Scientist: The target is a bacterial protein annotated as containing a pyruvate kinase C-terminal domain, and the binder is an antibody Fv.

Target: MKHEVYYWARPGKQNTDKTMEVALKRGKQLKIKHFVVASCSGYTTKRLLKKGEGISIISVSHQVGFRTSGQSEMSKKTEEYLTKKGVTVYTGTHFFGGLGRAIRFRFGGLEVEELAANTLRILGQGVKVAVEIAIMALDAGLIPYDKEVISIGGTGQGADTAIVCLPKHGKEFFSFDVREIICKPRLRK

Starting design: VH: QVQLVQSGSEVKKPGASVKVSCKASGYNFDYYEYSWVRQAPGQGLEWMGWIESNDGEVKYGNNLQGRVTVTTDTSTATAYMEVRSLTSDDTAVYYCARTPFYKGDMVLDVWGQGTLVTVSS VL: DVVMTQSPLSLPVTLGQPASISCRSSQSLDDILGNTSLNWFQQRPGQSPRRLIYKVSNRASGVPDRFSGSGSGTTFTLKISRVEAEDVGIYYCMQSDDYKATFGQGTKVEIK

The predicted pose of the binder on its target:
């Protein structure tokens, strides 16, 4: 099988629309209907929603309290809009950033979750995010088990990375199957 | 019935501001984006700006940046456009038009009746 | 910025005869998904514009089948197979992305 991989010159938000276009094109070719997208404010999810037809979108936001204790970064108005359009909005503890982050903040050191995350970042921040949110969505029961999904991540805001994956639950992390990299930044910075 | 009804014509002096309203009926205002297009006498159509009604994101045409403000009020299902520091070159019919949240399939699918703004000394 | 250029700018036609309007863009309007957001609008004398054609070749609701659109990349055409008196007016092509739009200069269609 021969297929193109897209490489953006630099990471970041400016790649969002082209990332959505190439991810949606590959999804049609592979008949994949489940898309998982990282989105703090809903910006990235809206870009996918505007371009996608006949797909199931799971929008994974930052956990409540990520920036300010007790506060969500997605407005209630935006969440209601997305939900009305059929998007599932999920908020939960970050797979790589939960208890291990608390232990590091209190006692220092490098936690196993952080090591796993930084290993994935060799392929770029967007790949780490794409893997993370697919696990979170599967553990929440929002995507089918044993089916390919397209997971979309990025560097900071927006999207620059899309993968085809067969997700596994967090307890089976090392069985997670990244089957294709549809696009990613050529440079990590 | 789906329609956009604009406020009435206005005569303004140079240096004044004008605010045109565009009231929607017959559909859910929140699921649409709103554009403003003007047409000077005997001239073509010029896109002025755009607003996403849900989150208030805006974009403006290059020729009008800094003088034009577009807004929406979802509680009254009304879009607004304001042009400040009017000159005689701003004499035009101003149209509002909607775009549904579909990948451009129905871009500017419903138009208001137009509002004539005349700027004269 | 995308520039849209129409030709001709004035098109006198005889009733019952075909008419053809050309539109060129300064860059390709095709996206990676294969979509092309090129639209045609009609403005009859004294009226608001109305949409005729979207996505190059799709007629909007209520538009007679004598109107057709074609093209790809940077070159697009609106055709009227047999011009009727009600077809008098100005025709605009328009490109759009998700936010911004650019109109051509317009083509005035009038009966000789």
């Amino acid at each position: 099988m021969k297929h193109e991989v897209y490489y953006w010159a630099r990471p970041g938000k400016q790649n969002t629309d082209k990332t959505m276009e190439v991810a949606l094109k590959r999804g049609k070719q592979l008949k994949i209907k489940h898309f998982v997208v990282a989105s703090c404010s809903g910006y990235t999810t809206k870009r996918l929603l505007k371009k996608g037809e006949g797909i199931s979108i799971i929008s994974v936001s930052h956990q409540v309290g990520f920036r300010t204790s007790g506060q969500s970064e997605m407005s209630k108005k935006t969440e209601e809009y997305l939900t009305k359009k059929g998007v599932t909005v999920y908020t939960g503890t970050h797979f790589f950033g939960g208890l291990g982050r608390a232990i590091r903040f209190r006692f220092g050191g490098l936690e196993v979750e952080e090591l796993a995350a930084n290993t994935l970042r060799i392929l770029g921040q967007g790949v780490k995010v794409a893997v993370e949110i697919a696990i979170m969505a599967l553990d929440a029961g929002l995507i089918p088990y044993d089916k390919e999904v397209i997971s979309i991540g990025g560097t900071g805001q927006g999207a620059d990375t899309a993968i085809v994956c067969l997700p596994k639950h967090g307890k089976e992390f090392f069985s997670f199957d990244v089957r294709e990299i549809i696009c990613k930044p050529r440079l990590r910075k | 019935q789906v329609q956009l009804v604009q406020s009435g014509s206005e005569v303004k002096k140079p240096g004044a501001s004008v605010k045109v309203s565009c009231k929607a009926s017959g559909y859910n205002f929140d699921y649409y984006e709103y554009s403003w297009v003007r047409q000077a006498p005997g001239q073509g159509l010029e896109w002025m700006g755009w607003i996403e009604s849900n989150d208030g994101e805006v974009k403006y045409g290059n020729n009008l940046q800094g003088r034009v403000t577009v807004t929406t009020d979802t509680s009254t299902a009304t879009a607004y456009m304001e042009v400040r520091s009017l000159t005689s070159d701003d004499t035009a019919v101003y149209y509002c038009a909607r775009t549904p949240f579909y990948k451009g399939d129905m871009v500017l699918d419903v138009w208001g009746q137009g509002t004539l703004v005349t700027v004269s000394s | 910025d995308v520039v849209m250029t129409q030709s001709p700018l004035s098109l006198p036609v005889t009733l019952g005869q075909p008419a053809s309007i050309s539109c060129r863009s300064s860059q390709s309007l095709d996206d990676i998904l294969g979509n092309t957001s090129l639209n045609w609008f009609q403005q009859r004398p004294g009226q608001s514009p109305r949409r005729l054609i979207y996505k190059v070749s799709n007629r909007a609701s209520g538009v007679p089948d004598r109107f057709s659109g074609s093209g790809s990349g940077t070159t697009f055409t609106l055709k009227i197979s047999r011009v009727e008196a009600e077809d008098v007016g100005i025709y605009y092509c328009m490109q759009s992305d998700d936010y911004k739009a650019t109109f051509g200069q317009g083509t005035k269609v009038e009966i000789k």

What is the site like?

Colleague: Mostly helical and rich in lysine. It includes D17 to K25, Y43 to K51 and K77 to K85, plus loop residues E53 and S75. Numbering runs sequentially along each chain, with antibody residues marked heavy or light and target residues unmarked. All structures and binding effects here are computed, not measured. The starting design has no reliable placement on the target.

Scientist: What does heavy D30I + heavy F101S do?

Colleague: Predicted binding is weaker. CDR-H1 loses a negative charge and CDR-H3 an aromatic ring, but neither design docks convincingly, so contacts cannot say why.

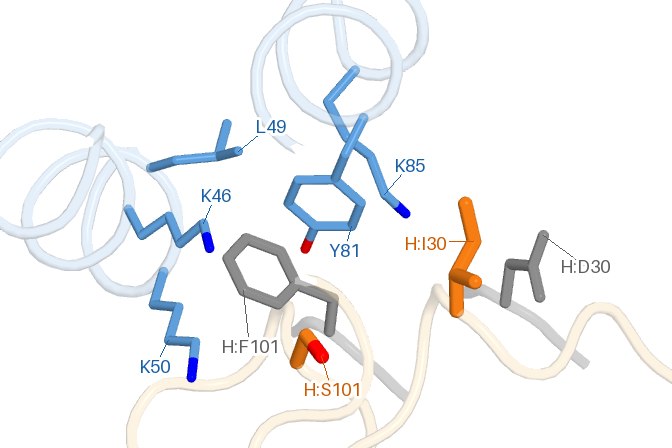
Heavy F101S + heavy D30I near K46, K50 and Y81, with old side chains gray, new ones orange and target residues blue. These views use one predicted model apiece and draw its polar contacts as dashes; the discussion ignores those that don't recur across predictions.

Scientist: And heavy Y31W + heavy N54F?

Colleague: Predicted binding is reduced. These larger aromatics in CDR-H1 and CDR-H2 leave the placement uncertain, and the start remains the running best.

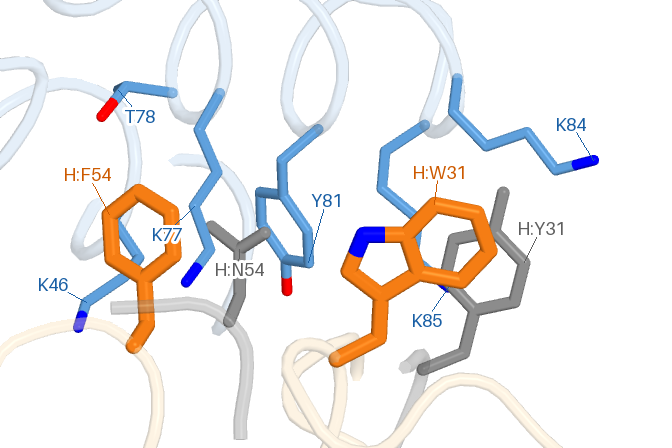
Heavy N54F + heavy Y31W with K46, K77, Y81 and K84.

Scientist: How about heavy N54L + light L33V?

Colleague: Again, predicted binding is weaker. With leucine in CDR-H2 and a shorter side chain in CDR-L1, there is still no dependable interface to interpret.

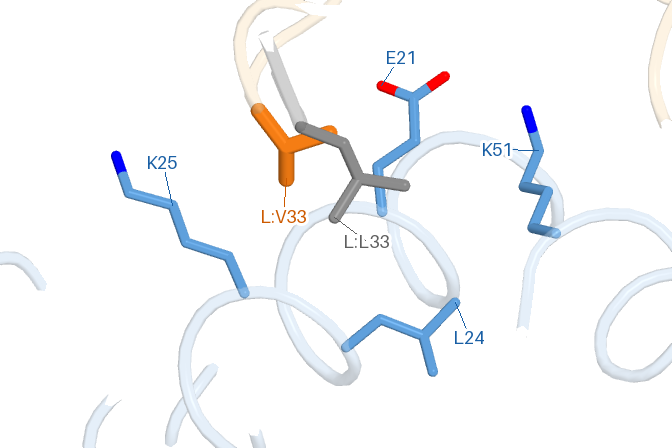
Light L33V with E21, L24, K25 and K51.

Scientist: What about heavy K103I + light G34L?

Colleague: This round also reduces predicted binding. Hydrophobic residues replace a CDR-H3 charge and a flexible CDR-L1 glycine, and the antibody stays unsettled.

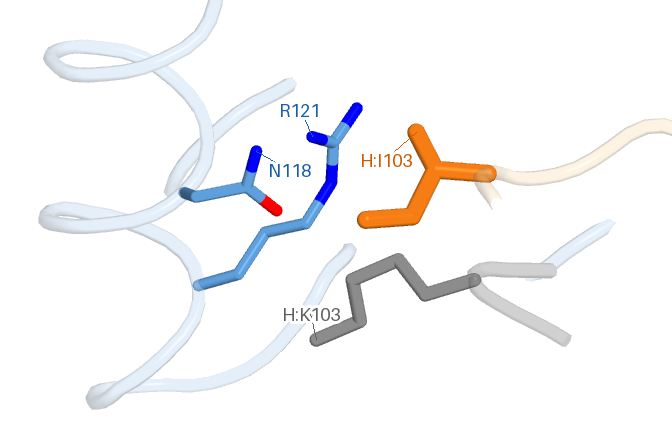
Heavy K103I near N118 and R121, with the old binder laid onto the new pose.

Scientist: What comes of heavy E33D + heavy V107L?

Colleague: Predicted binding is much stronger, and this becomes the running best. The antibody now docks in a defined way, with heavy D33 in CDR-H1 forming a salt bridge to K50. Aspartate keeps glutamate's charge on a shorter arm, which may position it better. Heavy L107 makes no lasting target contact, though it could shape CDR-H3, so neither swap gets sole credit.

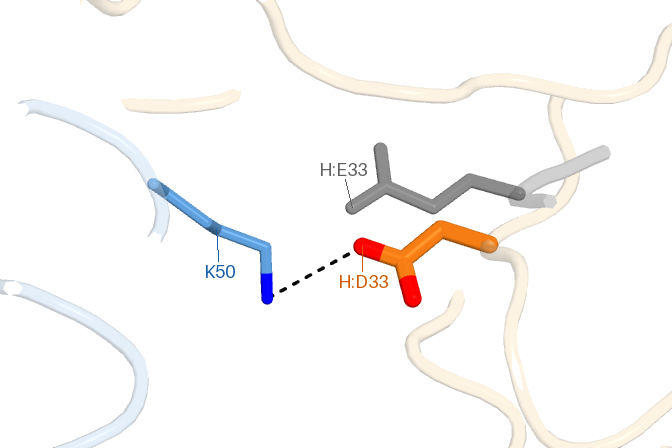
Heavy E33D with K50.

Scientist: From there, heavy N54P + heavy E57M?

Colleague: Predicted binding is improved, so both CDR-H2 swaps carry forward. Heavy N54 hydrogen-bonded to K46 and T78 and rested against Y81. The proline sits against K77 and Y81, with its backbone hydrogen-bonding to K46, and may stiffen the loop.

Heavy M57 gives up the glutamate's salt bridge to R47 and lies along Y43 and R47, whose ring and long stem suit a flexible nonpolar side chain. Heavy E52 takes over pairing with R47, perhaps offsetting that loss. Heavy D55 trades its salt bridge with K46 for a hydrogen bond to S75.

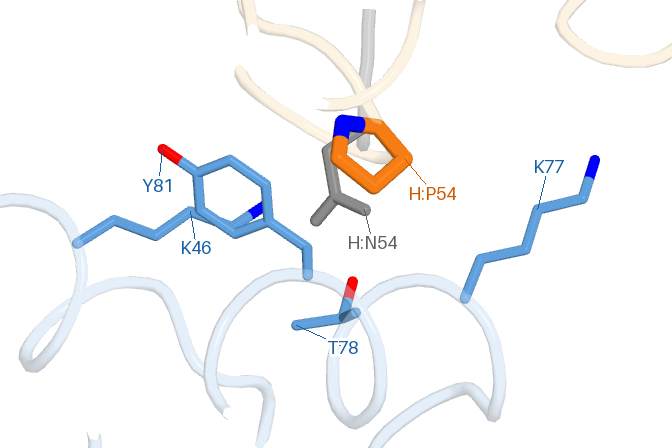
Heavy N54P with K46, K77, T78 and Y81.

Scientist: What happens with heavy E52Q + light I32N?

Colleague: Predicted binding is far weaker, and the docking becomes unreliable. Heavy E52 forms salt bridges with R47 and K50, which neutral glutamine cannot. Light I32 gives V22 a hydrophobic partner, a role polar asparagine suits poorly. Either loss could be responsible.

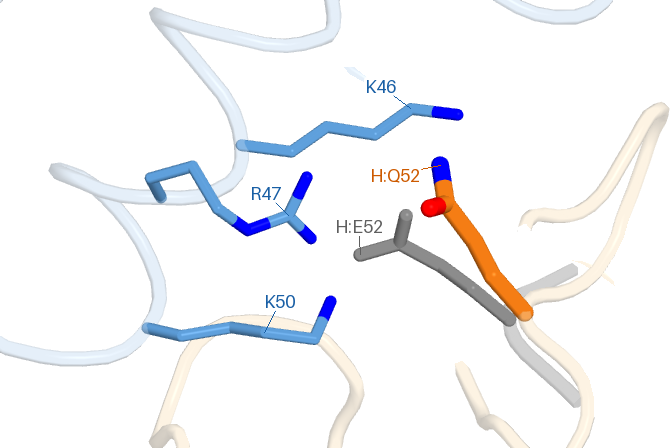
Heavy E52Q with K46, R47 and K50, the variant laid onto the earlier design's pose.

Scientist: And heavy G104Y + light L33M?

Colleague: They sharply reduce predicted binding. Heavy G104 makes a backbone-to-backbone hydrogen bond with K50. The tyrosine leans on K51 instead, and the backbone bond shifts to heavy K103, suggesting that the bulk displaces CDR-H3. Light M33 keeps the leucine's contacts with E21 and L24 but loses K25. Heavy Y31 also loses its backbone hydrogen bond to K85.

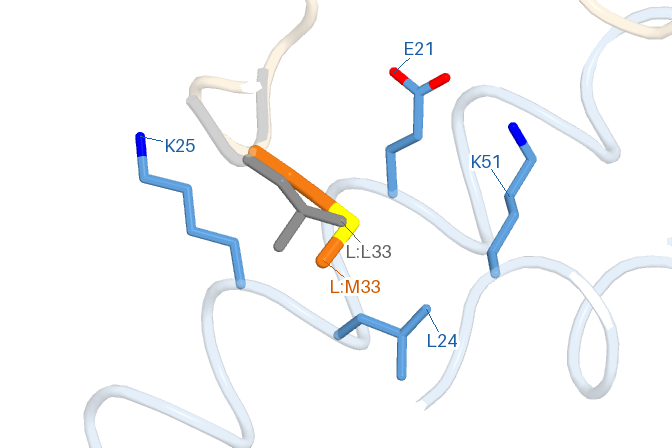
Light L33M with E21, L24, K25 and K51.

Scientist: What about heavy F101P + light D31L?

Colleague: Predicted binding is much weaker. Heavy F101 lies against K50, whereas the proline has no persistent partner. Light D31 sits beside the like-charged E21, so removing its charge might seem helpful. But the antibody docks differently, with light L31 against R106 and F107, so this round says little about that repulsion alone.

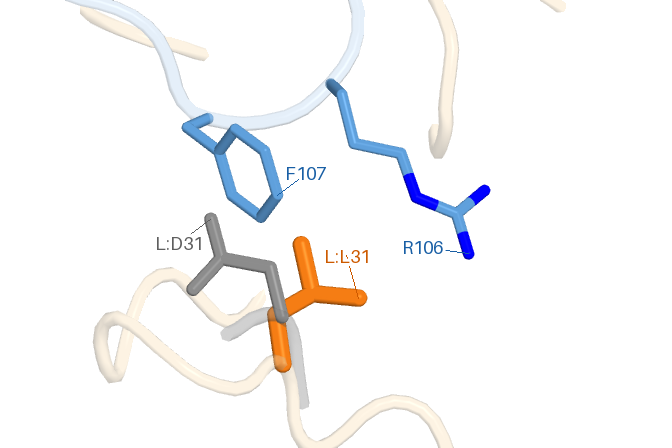
Light D31L with R106 and F107, the old binder laid onto the new pose.

Scientist: How does heavy G56D + light Y99H fare?

Colleague: Predicted binding is greatly reduced, with no trustworthy placement left. Light Y99 in CDR-L3 hydrogen-bonds to D17 and R47, and the shorter histidine may not reach both. Heavy G56 only grazes K46. An aspartate there would complement the charge, but might strain a turn that favors glycine.

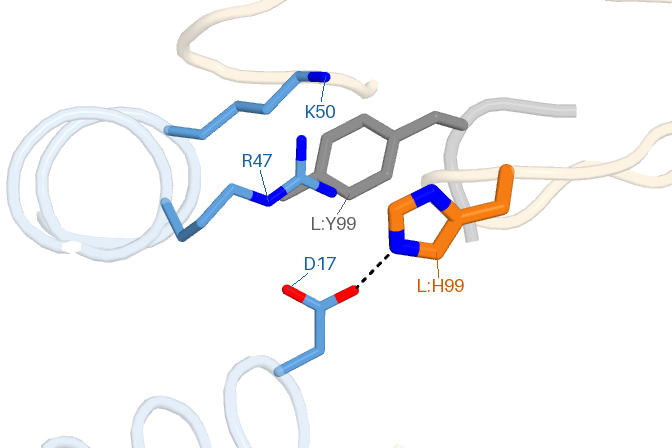
Light Y99H with D17, R47 and K50.

Scientist: And heavy F101Y + heavy G104R?

Colleague: Here predicted binding is far weaker, and the docking is uncertain. Both original residues engage K50. Tyrosine adds only a hydroxyl, while arginine brings bulk and positive charge near K50 and K51. Both replacements of heavy G104 so far fit a need for a small residue, though each comes with another swap.

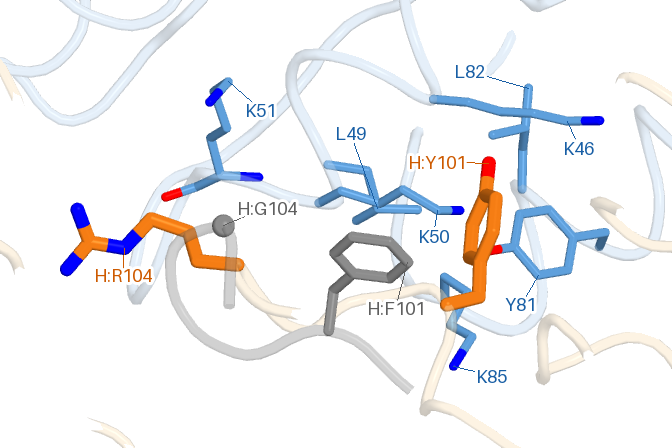
Heavy G104R + heavy F101Y near K50, K51 and Y81, the variant laid onto the earlier design's pose.

Scientist: What does heavy Y31E + heavy D55Q give?

Colleague: Much weaker predicted binding. Heavy Y31 rests on K84 and K85, with a backbone hydrogen bond to K85. The glutamate instead touches Y81 and forms a salt bridge with K84, while heavy D30 gains one with K77. However, heavy Q55 loses the hold on S75, and heavy P54 loses its bond to K46. The new charge pairs apparently cannot make up for the lost fit.

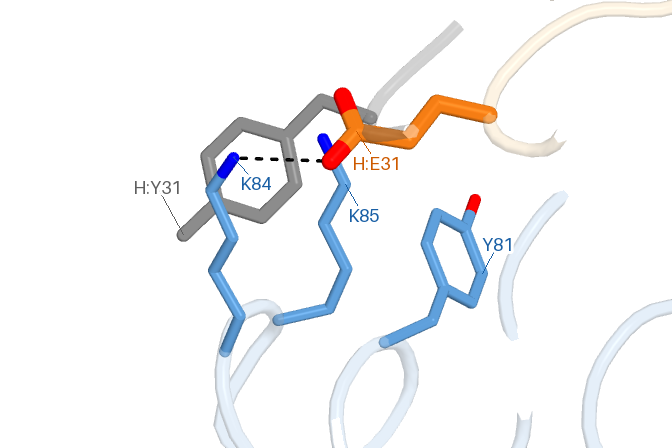
Heavy Y31E with Y81, K84 and K85.

Scientist: What about heavy P54N + heavy Y102P?

Colleague: Predicted binding is strongly reduced, and the antibody no longer settles. The proline that lay against K77 and Y81 is gone, but an earlier design docks with asparagine there. That casts suspicion on heavy Y102P. The tyrosine only brushes K50 and E53, yet proline could distort CDR-H3.

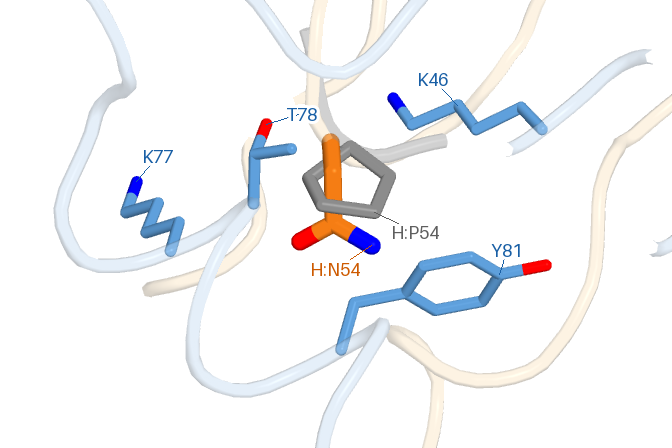
Heavy P54N with K46, K77, T78 and Y81, the variant laid onto the earlier design's pose.

Scientist: And heavy S53R + heavy P100E?

Colleague: Predicted binding is stronger, making this the running best. Direct contacts hardly explain it. Heavy S53 skims Y81, the arginine skims K46 and Y81, and heavy position 100 has no stable contact either way. Elsewhere, heavy Y102 gains a hydrogen bond to E53 and heavy K103 a salt bridge with it, while heavy T74 loses its hydrogen bond to K77. Removing the proline may let CDR-H3 adjust, but the swaps are not separated.

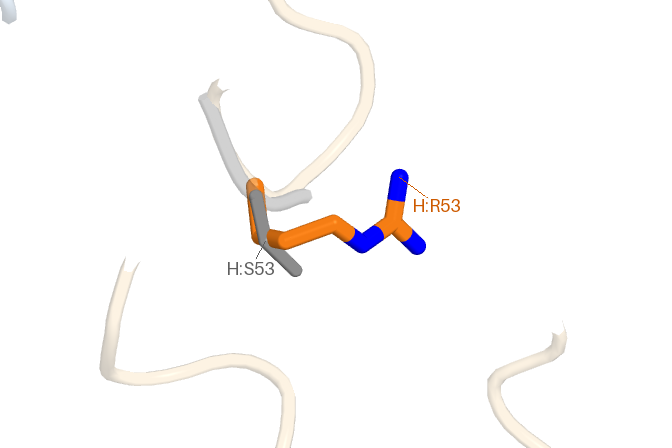
Heavy S53R, with no target residue close enough to be drawn.

Scientist: Which design is best overall?

Colleague: That one, carrying heavy E33D + heavy E57M + heavy N54P + heavy S53R + heavy P100E + heavy V107L. Its predicted binding is far stronger than the start's, and its interface is modelled with confidence.

Final design: VH: QVQLVQSGSEVKKPGASVKVSCKASGYNFDYYDYSWVRQAPGQGLEWMGWIERPDGMVKYGNNLQGRVTVTTDTSTATAYMEVRSLTSDDTAVYYCARTEFYKGDMLLDVWGQGTLVTVSS VL: DVVMTQSPLSLPVTLGQPASISCRSSQSLDDILGNTSLNWFQQRPGQSPRRLIYKVSNRASGVPDRFSGSGSGTTFTLKISRVEAEDVGIYYCMQSDDYKATFGQGTKVEIK

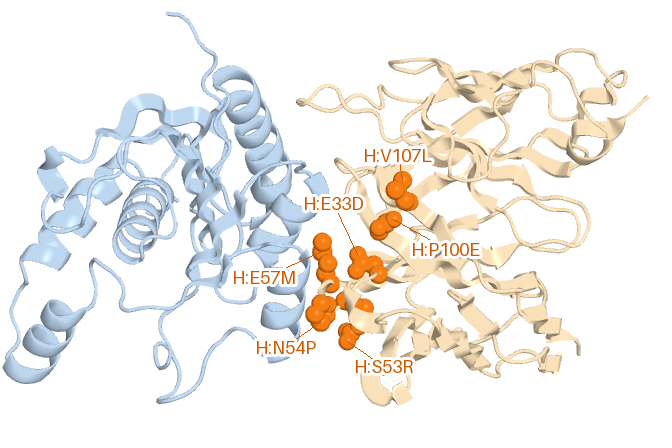
The whole final complex, target pale blue and binder pale orange, with side chains that differ from the start as orange spheres.

Scientist: So what does this target want from a binder?

Colleague: The predictions favor well-placed acids facing its basic residues: heavy D33 at K50, heavy E52 at R47 and K50, and heavy D30 at K77. Around them, they favor rings and nonpolar side chains, with heavy Y31 and heavy P54 against Y81, heavy M57 along Y43 and R47, and heavy F101 on K50. Light I32 and light L33 cover the helix from E21 to K25.

Hydrogen bonds complete the interface. Heavy D55 reaches S75 and T78, light Y99 spans D17 and R47, and heavy G104 meets the backbone of K50. Heavy Y102 and the positive heavy K103 engage E53.

With the caution that every swap comes paired, the predictions argue against bulk at heavy 104, proline at heavy 101 or 102, neutralizing heavy E52, and trading the tyrosine at heavy 31 for another charge.